A phenylalanine on a loop of the target, a DUF3630 family protein from Chitinophagaceae, lay against all three VH binding loops of the starting antibody Fv. The structures and outcomes described here were all computed, and none was measured.

Target: MNPTLRNHVGYNEAVLDDDASYEKFHRWADVIADKLKISFTKKLDDFEALYWDFIYKGTALTLSFNIFNGISVFPSLEEKSEHFENAAIAELVDALKDADPGEA

Starting design: VH: QVQLVQSGPEVKKPGASVKVSCKASGYTFTDPVYSWVRQAPGQGLEWLGWIQEDTGKTNYAQKFQGRVTMTTDTSTSTASMELRSLRSDDTAVYYCARSEQRSRREVTESEDPKPRPWGQGTLVTVSS VL: DIQMTQSPVSLSASVGDRVTITCRASQSNSLLLNWYQQKPGRAPKLLIYYPDNRMTGGPSRFSGRGSETEFSLTISSLQPEDFATYYCQQLVRKRKTFGQGTKLEIK

Backbone model:
């Protein structure tokens, strides 16, 4: 599955898998860390959601899992994002093209 | 406080349909999801499905595919579940439950998860 | 589909006892498991999410444990208000599945 862009008011979201599992989230985290050469700086749990923050190209991004919406990456500032945050999302989508997290 | 108040009890004949409503009151957060669960007399809990209010996306348990329709009406803060082609083994108490999903910002600004309220239940009796 | 099997089906215990209820999934790729408490005539109440996270304000005597296919709920010192039916619930591929329930009765 190739990442796709979803537009929101004020920011873009890179959808990695819109029908995914908690196990597949961890596989995506490993792929992102390896391909983008990043480390996760903050990990937040909620009921049926995970939010893992990282820095990519000098901008704060969040890897998100939600059992209803799947797995995606978006700027950590969300609607407060500016040009650089959204550009980083577009670059991330390109960098993850043809990425394969394996079986989940 | 968020409260879920369900419609009253129903008595139906086999082959009919029933629509149970669930009205939320209080404030809401982003991306509410309503789940429907039933419990036949003396039996365990059985999940029917969920509906995401903001997108209209649904997910139904395989057993109920083709017989159930879930909807929401944002203007009245009401979720509804319709079960068609009723059989006697559909006799149960039907519950709605609501997930108040938080954005990442909301999680960082609040230390506690939001409540996951349930409605009081609606008895649906299907008798020949 | 993943099947959830709870054991025991029922359990008699005294106030102060330590009790453990187990929930087993039929496949090893189970990811999220919740525990619910239900008293007669009442809606279920979420106690534990992501096997070992208690709901805010929940009693510390409840704890969850496990991963993959085997999960348990432990009540370290049973209180009178704990006599109820307990259900595990697994979430897989946006679907939810309940176990059969465990009825905890006073001895």
């Amino acid at each position: 599955m190739n990442p796709t862009l979803r537009n929101h008011v004020g920011y873009n979201e890179a959808v990695l898998d819109d029908d995914a599992s908690y196990e597949k989230f961890h596989r995506w985290a490993d792929v992102i860390a390896d391909k983008l050469k990043i480390s996760f700086t903050k990990k937040l749990d909620d009921f049926e959601a995970l939010y893992w923050d990282f820095i990519y190209k000098g901008t704060a991004l969040t890897l998100s899992f939600n059992i209803f919406n799947g797995i995606s990456v978006f700027p950590s500032l969300e609607e407060k994002s500016e040009h650089f945050e959204n550009a980083a999302i577009a670059e991330l989508v390109d960098a993850l093209k043809d990425a394969d997290p394996g079986e989940a | 406080q968020v409260q879920l108040v369900q419609s009253g009890p129903e008595v139906k004949k086999p082959g009919a349909s029933v629509k149970v409503s669930c009205k939320a009151s209080g404030y809401t957060f982003t991306d509410p999801v309503y789940s429907w669960v039933r419990q036949a007399p003396g039996q365990g809990l059985e999940w029917l499905g969920w509906i995401q209010e903001d997108t209209g996306k649904t997910n139904y348990a395989q057993k109920f595919q083709g017989r159930v329709t879930m909807t929401t009406d944002t203007s009245t803060s009401t979720a509804s579940m319709e079960l068609r082609s009723l059989r006697s083994d559909d006799t149960a108490v039907y519950y709605c439950a609501r997930s108040e999903q938080r954005s990442r910002r909301e999680v960082t600004e609040s230390e506690d998860p939001k409540p996951r309220p349930w409605g009081q239940g609606t008895l649906v009796t299907v008798s020949s | 589909d993943i099947q959830m099997t709870q054991s025991p089906v029922s359990l008699s215990a005294s106030v102060g006892d330590r009790v453990t209820i187990t929930c087993r999934a039929s496949q090893s790729n189970s990811l999220l498991l919740n525990w619910y408490q239900q008293k007669p005539g009442r809606a279920p109440k979420l106690l534990i999410y992501y096997p070992d996270n208690r709901m805010t304000g929940g009693p510390s005597r409840f704890s969850g444990r496990g991963s993959e296919t085997e999960f348990s709920l432990t009540i370290s010192s049973l209180q009178p208000e704990d006599f109820a039916t307990y259900y595990c619930q697994q979430l897989v591929r946006k679907r939810k599945t309940f176990g059969q329930g465990t009825k905890l009765e006073i001895k």

That residue was Phe68. Binder residues are marked VH or VL and numbered sequentially along each chain, not by an antibody scheme; unmarked residues are the target's. Each design was compared with the reference, the best so far, which was initially the starting design.

## Design 1

VH R102E, R104K and R116G accompanied VL Y50M. VH Arg102 had paired with Asp46, VH Arg104 with Asp53, and VH Arg116 and VL Tyr50 had rested on Phe47. Predicted binding was far weaker than in the reference. No reliable pose emerged. Placing glutamate near Asp46 may have caused repulsion, but no edit was isolated.

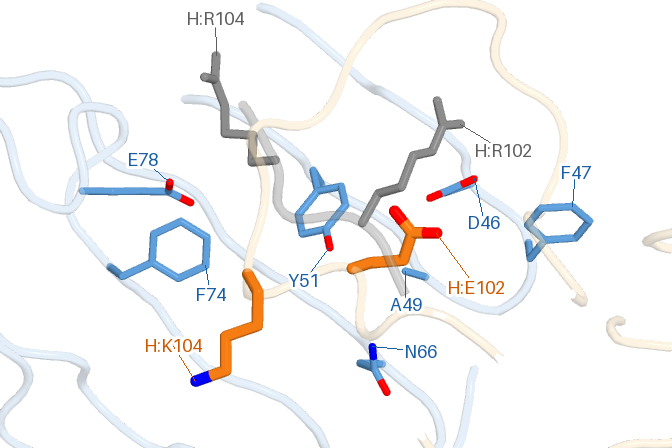
VH R104K and R102E overlaid on the reference pose near Asp46, Tyr51 and Phe74, with old side chains gray, new ones orange and target residues blue. In every panel, a dashed line is a polar contact in that particular model; the discussion ignores those that don't recur across predictions.

## Design 2

VH S99Y, R104N and R116Q came with VL L31P. VH Ser99 had grazed Phe68, VH Arg104 had lain across Tyr51, Thr62 and Phe74, VH Arg116 had met Phe47, and VL Leu31 had touched Tyr22. The variant was expected to associate far less readily, and could not be placed confidently. Asparagine lacks arginine's reach and charge, one of several possible causes.

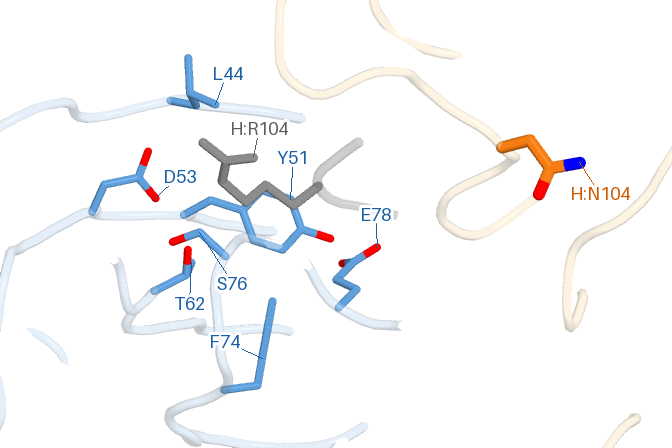
VH R104N overlaid on the reference pose beside Tyr51, Asp53 and Phe74.

## Design 3

VH Q52N shortened a CDR-H2 residue that had brushed Phe68 and Asn69. The edit was likely detrimental to binding. The asparagine hydrogen-bonded to Asn69, but VH Arg104 left Phe74, VH Val107 left Leu44, and VL Tyr50 lost a hydrogen bond to the Glu48 backbone. Those losses may have outweighed the gain.

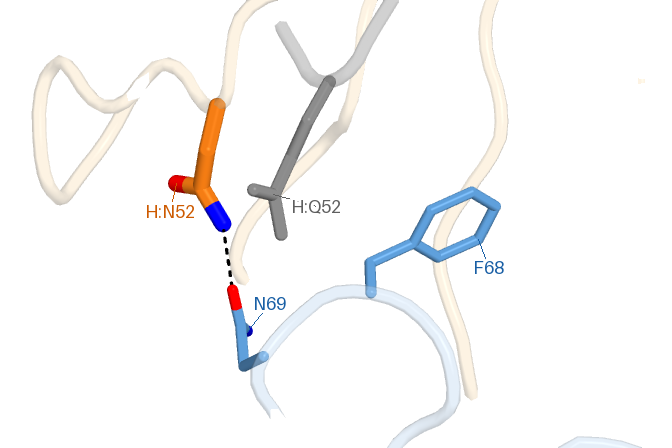
VH Q52N beside Phe68 and Asn69.

## Design 4

VH R102K joined VL L32F, V92N and R93S. VH Arg102 had engaged Asp46 and Tyr51, and VL Leu32 had touched Tyr22 and Phe65. VL Val92 had no steady partner, while VL Arg93 had skimmed Asp19. Predicted binding was stronger, and this became the reference.

The lysine kept the arginine's contacts, and the larger VL Phe32 also reached Ile67. In CDR-L3, VL Asn92 hydrogen-bonded to Asp19 and the Ala20 backbone, and VL Ser93 to the backbone of Asp18 and Ala20. Small polar residues plausibly suited this loop's exposed backbone, though no edit could take sole credit.

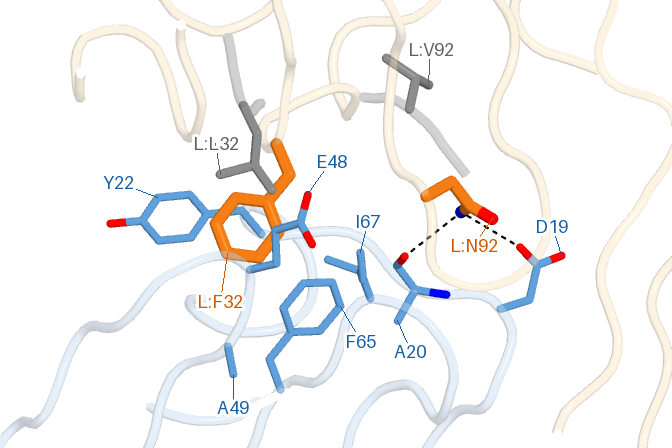
VL L32F and V92N near Asp19, Ala20, Tyr22, Phe65 and Ile67.

## Design 5

VH V33A trimmed a CDR-H1 side chain resting on Phe68. The variant was predicted to associate about as readily as the reference, which stayed. Alanine still touched the ring, suggesting that valine's extra bulk contributed little.

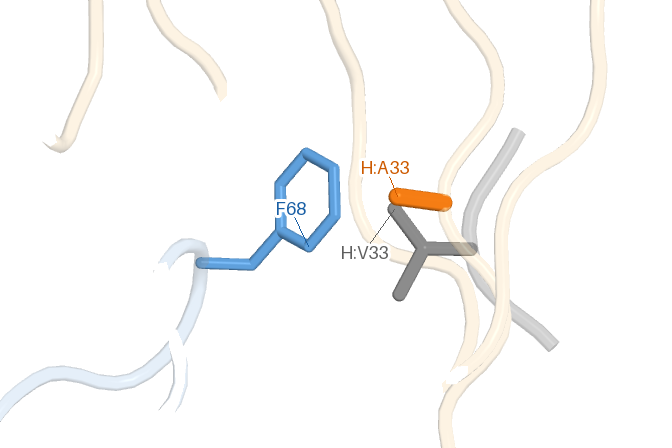
VH V33A beside Phe68.

## Design 6

VH R105P replaced a CDR-H3 arginine salt-bridged to Glu78 and Glu79. The edit was likely very detrimental to binding, and left no dependable pose. Besides removing charge, proline restricts the backbone and may have distorted the loop.

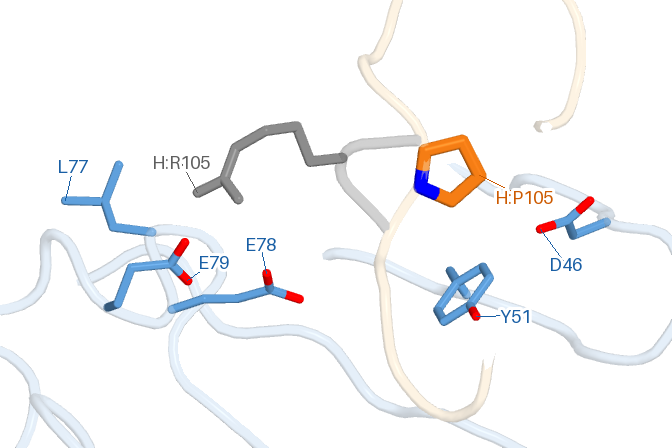
VH R105P near Leu77, Glu78 and Glu79.

## Design 7

VH Q52R, K57I and R104K accompanied VL F32I. VH Gln52 had bonded to Asn69, VH Lys57 had grazed Asp18 and Phe68, VH Arg104 had spanned Tyr51, Asp53 and Phe74, and VL Phe32 had covered Tyr22, Phe65 and Ile67. Computed binding was weaker. VH Arg52 kept its hydrogen bond but approached the like-charged Arg6, VH Lys104 lost Phe74, and VL Ile32 lost Ile67. Any of these could have contributed.

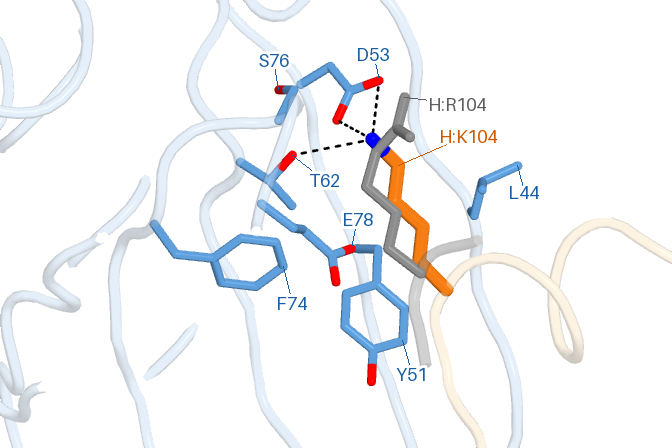
VH R104K among Tyr51, Asp53, Thr62 and Phe74.

## Design 8

VH K102Y, R105M and P113I came with VL K96I. VH Lys102 had paired with Asp46 and VH Arg105 with Glu78 and Glu79; VH Pro113 had touched Phe47, and VL Lys96 had engaged Ile67 and Phe68. The variant was expected to associate less readily. The pose shifted, those salt bridges vanished, and VH Arg104 traded Asp53 for Glu85. New packing on Leu44 apparently could not replace the charge pairing.

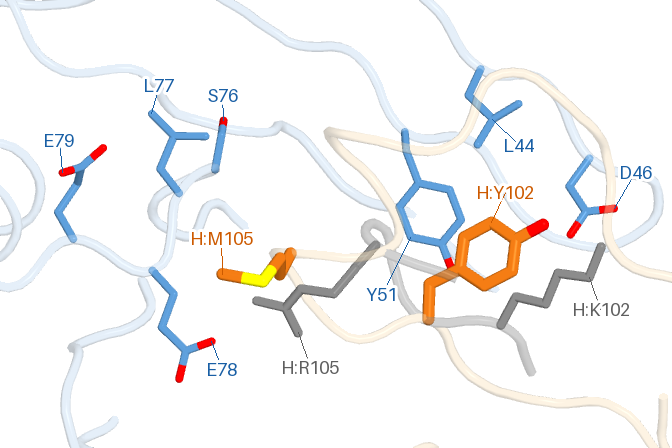
VH K102Y and R105M near Leu44, Asp46, Tyr51 and Glu78.

## Design 9

VH V33T and R104L joined VL N34V and K94Q. VH Val33 had touched Phe68, VH Arg104 had paired with Asp53, VL Asn34 had no steady contact, and VL Lys94 had rested on Asp18 and Asp19. The set was likely very detrimental to binding. In a shifted pose, VH Leu104 retained only Tyr51, while VH Arg105 took over Asp53. Leucine's inability to pair with that acid may have driven the rearrangement.

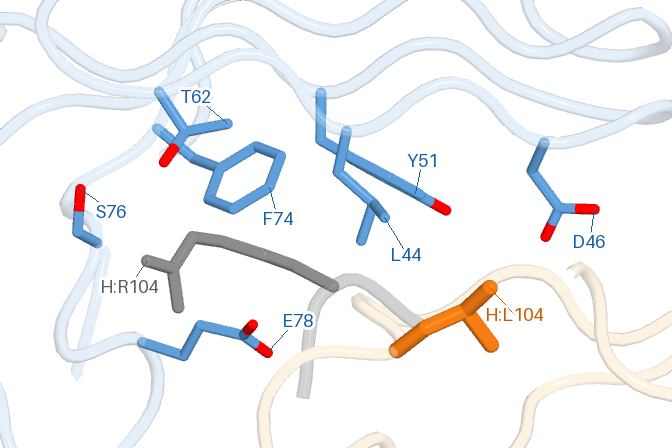
VH R104L near Tyr51, Thr62 and Phe74.

## Design 10

VH R105K accompanied VL N29Q, N34D and L91V. VH Arg105 had paired with Glu78 and Glu79, and VL Asn29 had bonded to Glu23. VL Asn34 had no steady partner, and VL Leu91 had skimmed Phe65 and Ile67. Predicted binding was about as strong as in the reference, which was retained. The salt bridges and Glu23 bond disappeared, and VL Asp34 sat near the like-charged Glu48. The lost contacts therefore seemed dispensable, pointing to backbone strain as the trouble with proline at VH 105.

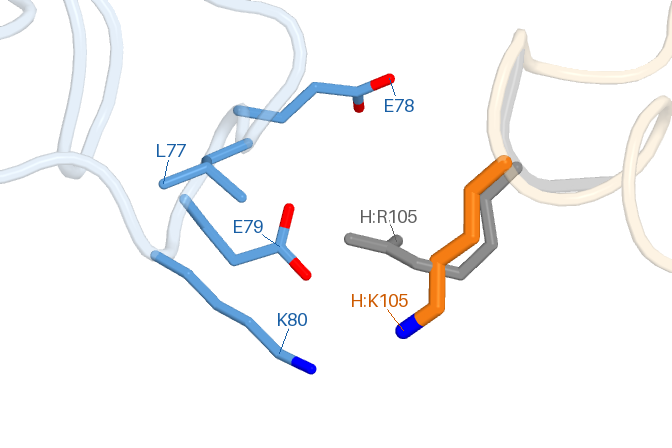
VH R105K near Glu78, Glu79 and Lys80.

## Design 11

The edits were VL Y49F, L91Q, S93N and R95L. Framework VL Tyr49 had rested on Phe47, VL Leu91 had grazed Ile67, VL Ser93 had bonded to Asp18 and Ala20, and VL Arg95 had paired with Asp19. The variant was predicted to associate less readily. VL Gln91 gained a hydrogen bond to the Phe47 backbone, but VL Asn93 and VL Leu95 lost their predecessors' polar contacts, probably loosening the hold on that acidic loop.

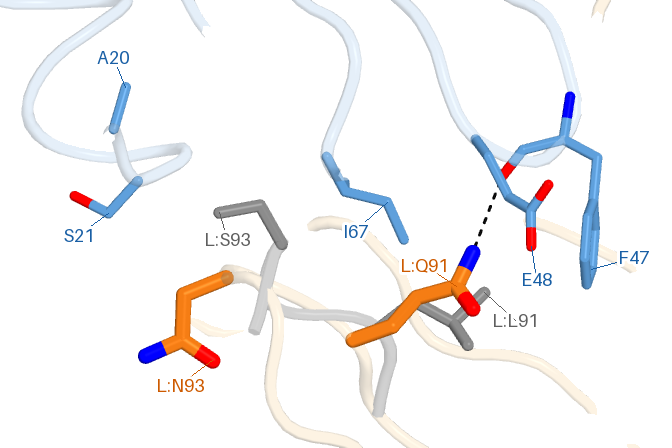
VL S93N and L91Q near Ala20, Phe47 and Ile67, with the old binder overlaid on the new pose.

## Design 12

VH P113R replaced a CDR-H3 proline lying against Phe47. The edit was likely detrimental to binding. Arginine paired with Asp46 and bonded to the Asp45 backbone, but left Phe47. Proline's packing or rigidity may have been worth more than these polar gains.

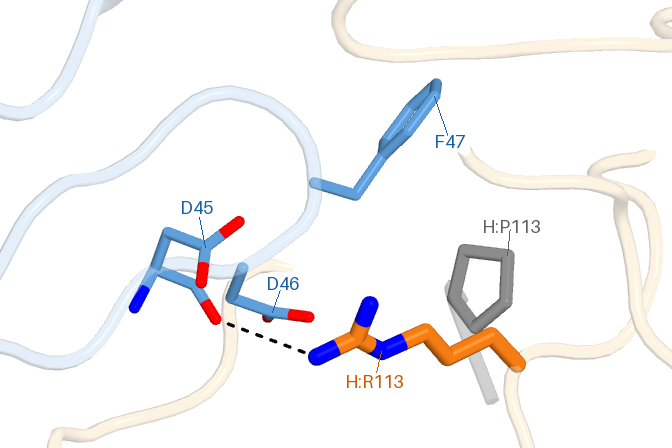
VH P113R beside Asp45, Asp46 and Phe47.

## Design 13

VH R104K alone changed the arginine that paired with Asp53 and lay on Tyr51, Thr62 and Phe74. Modelled binding was weaker. Lysine kept the salt bridge and hydrogen-bonded to Thr62, yet lost Phe74. Charge alone seemed insufficient: arginine's broad, flat guanidinium group probably fitted this aromatic surface better.

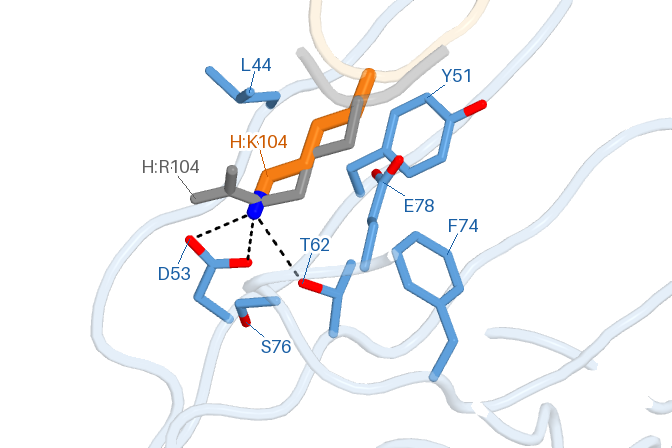
VH R104K beside Tyr51, Asp53, Thr62 and Phe74.

## Design 14

VL L31K replaced a CDR-L1 leucine touching Tyr22. The variant was expected to associate about as readily as the reference, and was not carried forward. Lysine found no steady partner, while hydrogen bonds appeared elsewhere, including VL Ser28 to Glu23. The leucine's contact seemed minor or easily offset.

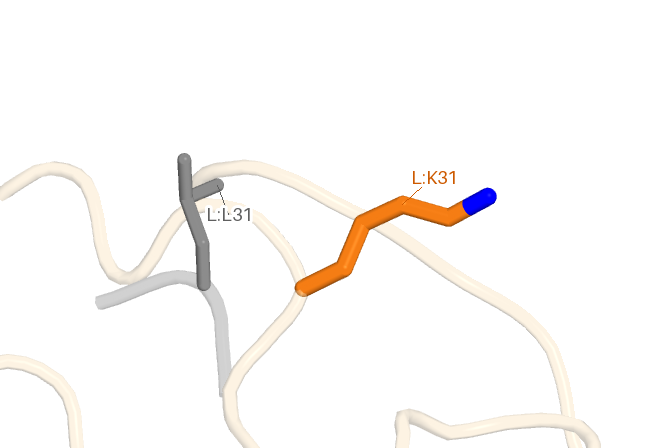
VL L31K, with the old binder overlaid on the new pose and no target residue near enough to draw.

## Design 15

VH S99M, Q101L and R105Y came with VL F32N. VH Ser99 and VH Gln101 had touched Phe68, the latter also bonding to Asn66. VH Arg105 had paired with Glu78 and Glu79, and VL Phe32 had covered Tyr22, Phe65 and Ile67. Together, the edits were likely detrimental to binding. The pose shifted, and although VH Met99 added packing, VL Asn32 kept only Tyr22. Losing hydrophobic cover over Phe65 and Ile67 was one plausible cost.

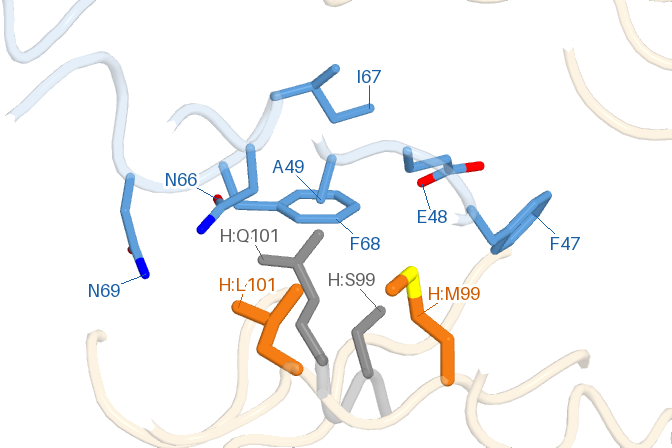
VH Q101L and S99M near Phe47, Glu48, Asn66 and Phe68.

## Design 16

VH Q101V replaced the glutamine that bonded to Asn66 and rested on Glu48 and Phe68. Predicted binding was stronger, making this the new reference. Valine gave up the hydrogen bond but packed against Glu48, Asn66, Ile67 and Phe68, while VL Phe32 gained Phe47. A compact, branched side chain apparently suited this partly hydrophobic spot.

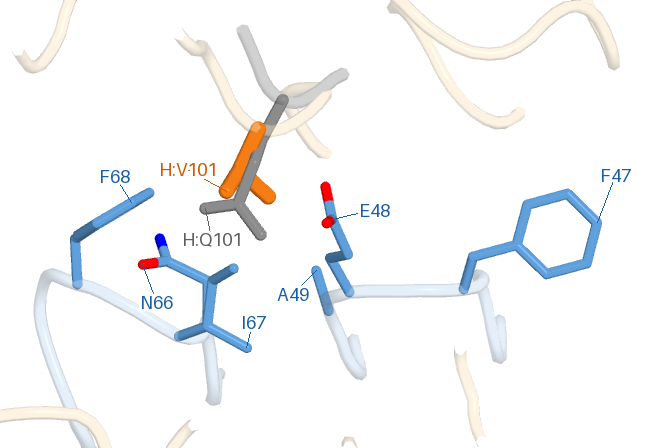
VH Q101V among Glu48, Asn66, Ile67 and Phe68.

## What the predictions favored

Design 16 was the best overall, carrying VH Q101V and R102K with VL L32F, V92N and R93S. Its predicted binding was far better than the starting design's, with moderate confidence in the interface.

Final design: VH: QVQLVQSGPEVKKPGASVKVSCKASGYTFTDPVYSWVRQAPGQGLEWLGWIQEDTGKTNYAQKFQGRVTMTTDTSTSTASMELRSLRSDDTAVYYCARSEVKSRREVTESEDPKPRPWGQGTLVTVSS VL: DIQMTQSPVSLSASVGDRVTITCRASQSNSLFLNWYQQKPGRAPKLLIYYPDNRMTGGPSRFSGRGSETEFSLTISSLQPEDFATYYCQQLNSKRKTFGQGTKLEIK

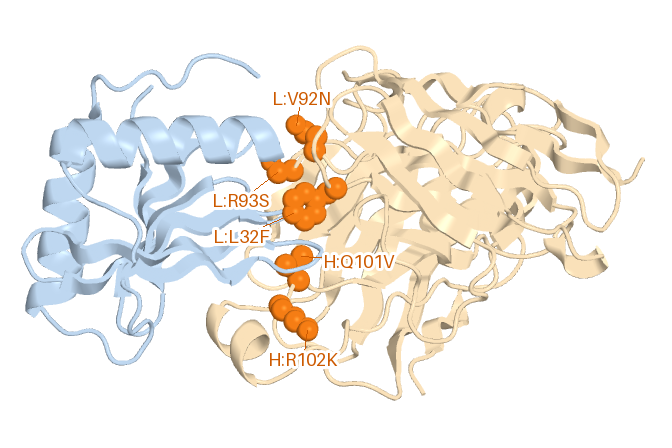
The final complex, with the target pale blue, the binder pale orange and side chains changed from the start as orange spheres.

The predictions favored hydrophobic cover over Ile67 and Phe68, with compact valine at VH 101 as the clearest single gain. Around Tyr22, Phe47 and Phe65 they favored an aromatic ring at VL 32, and along Asp18 to Ala20, small hydrogen-bonding residues at VL 92 and 93, although those edits arrived as a group. The preferred designs kept a positive charge at VH 102 for Asp46, and specifically arginine at VH 104 for Asp53 and its aromatic neighbors.

Alanine at VH 33 and lysine at VL 31 were tolerated. The predictions argued against replacing VH Arg104, shortening VH Gln52, putting proline at VH 105, or trading VH Pro113's packing on Phe47 for a salt bridge.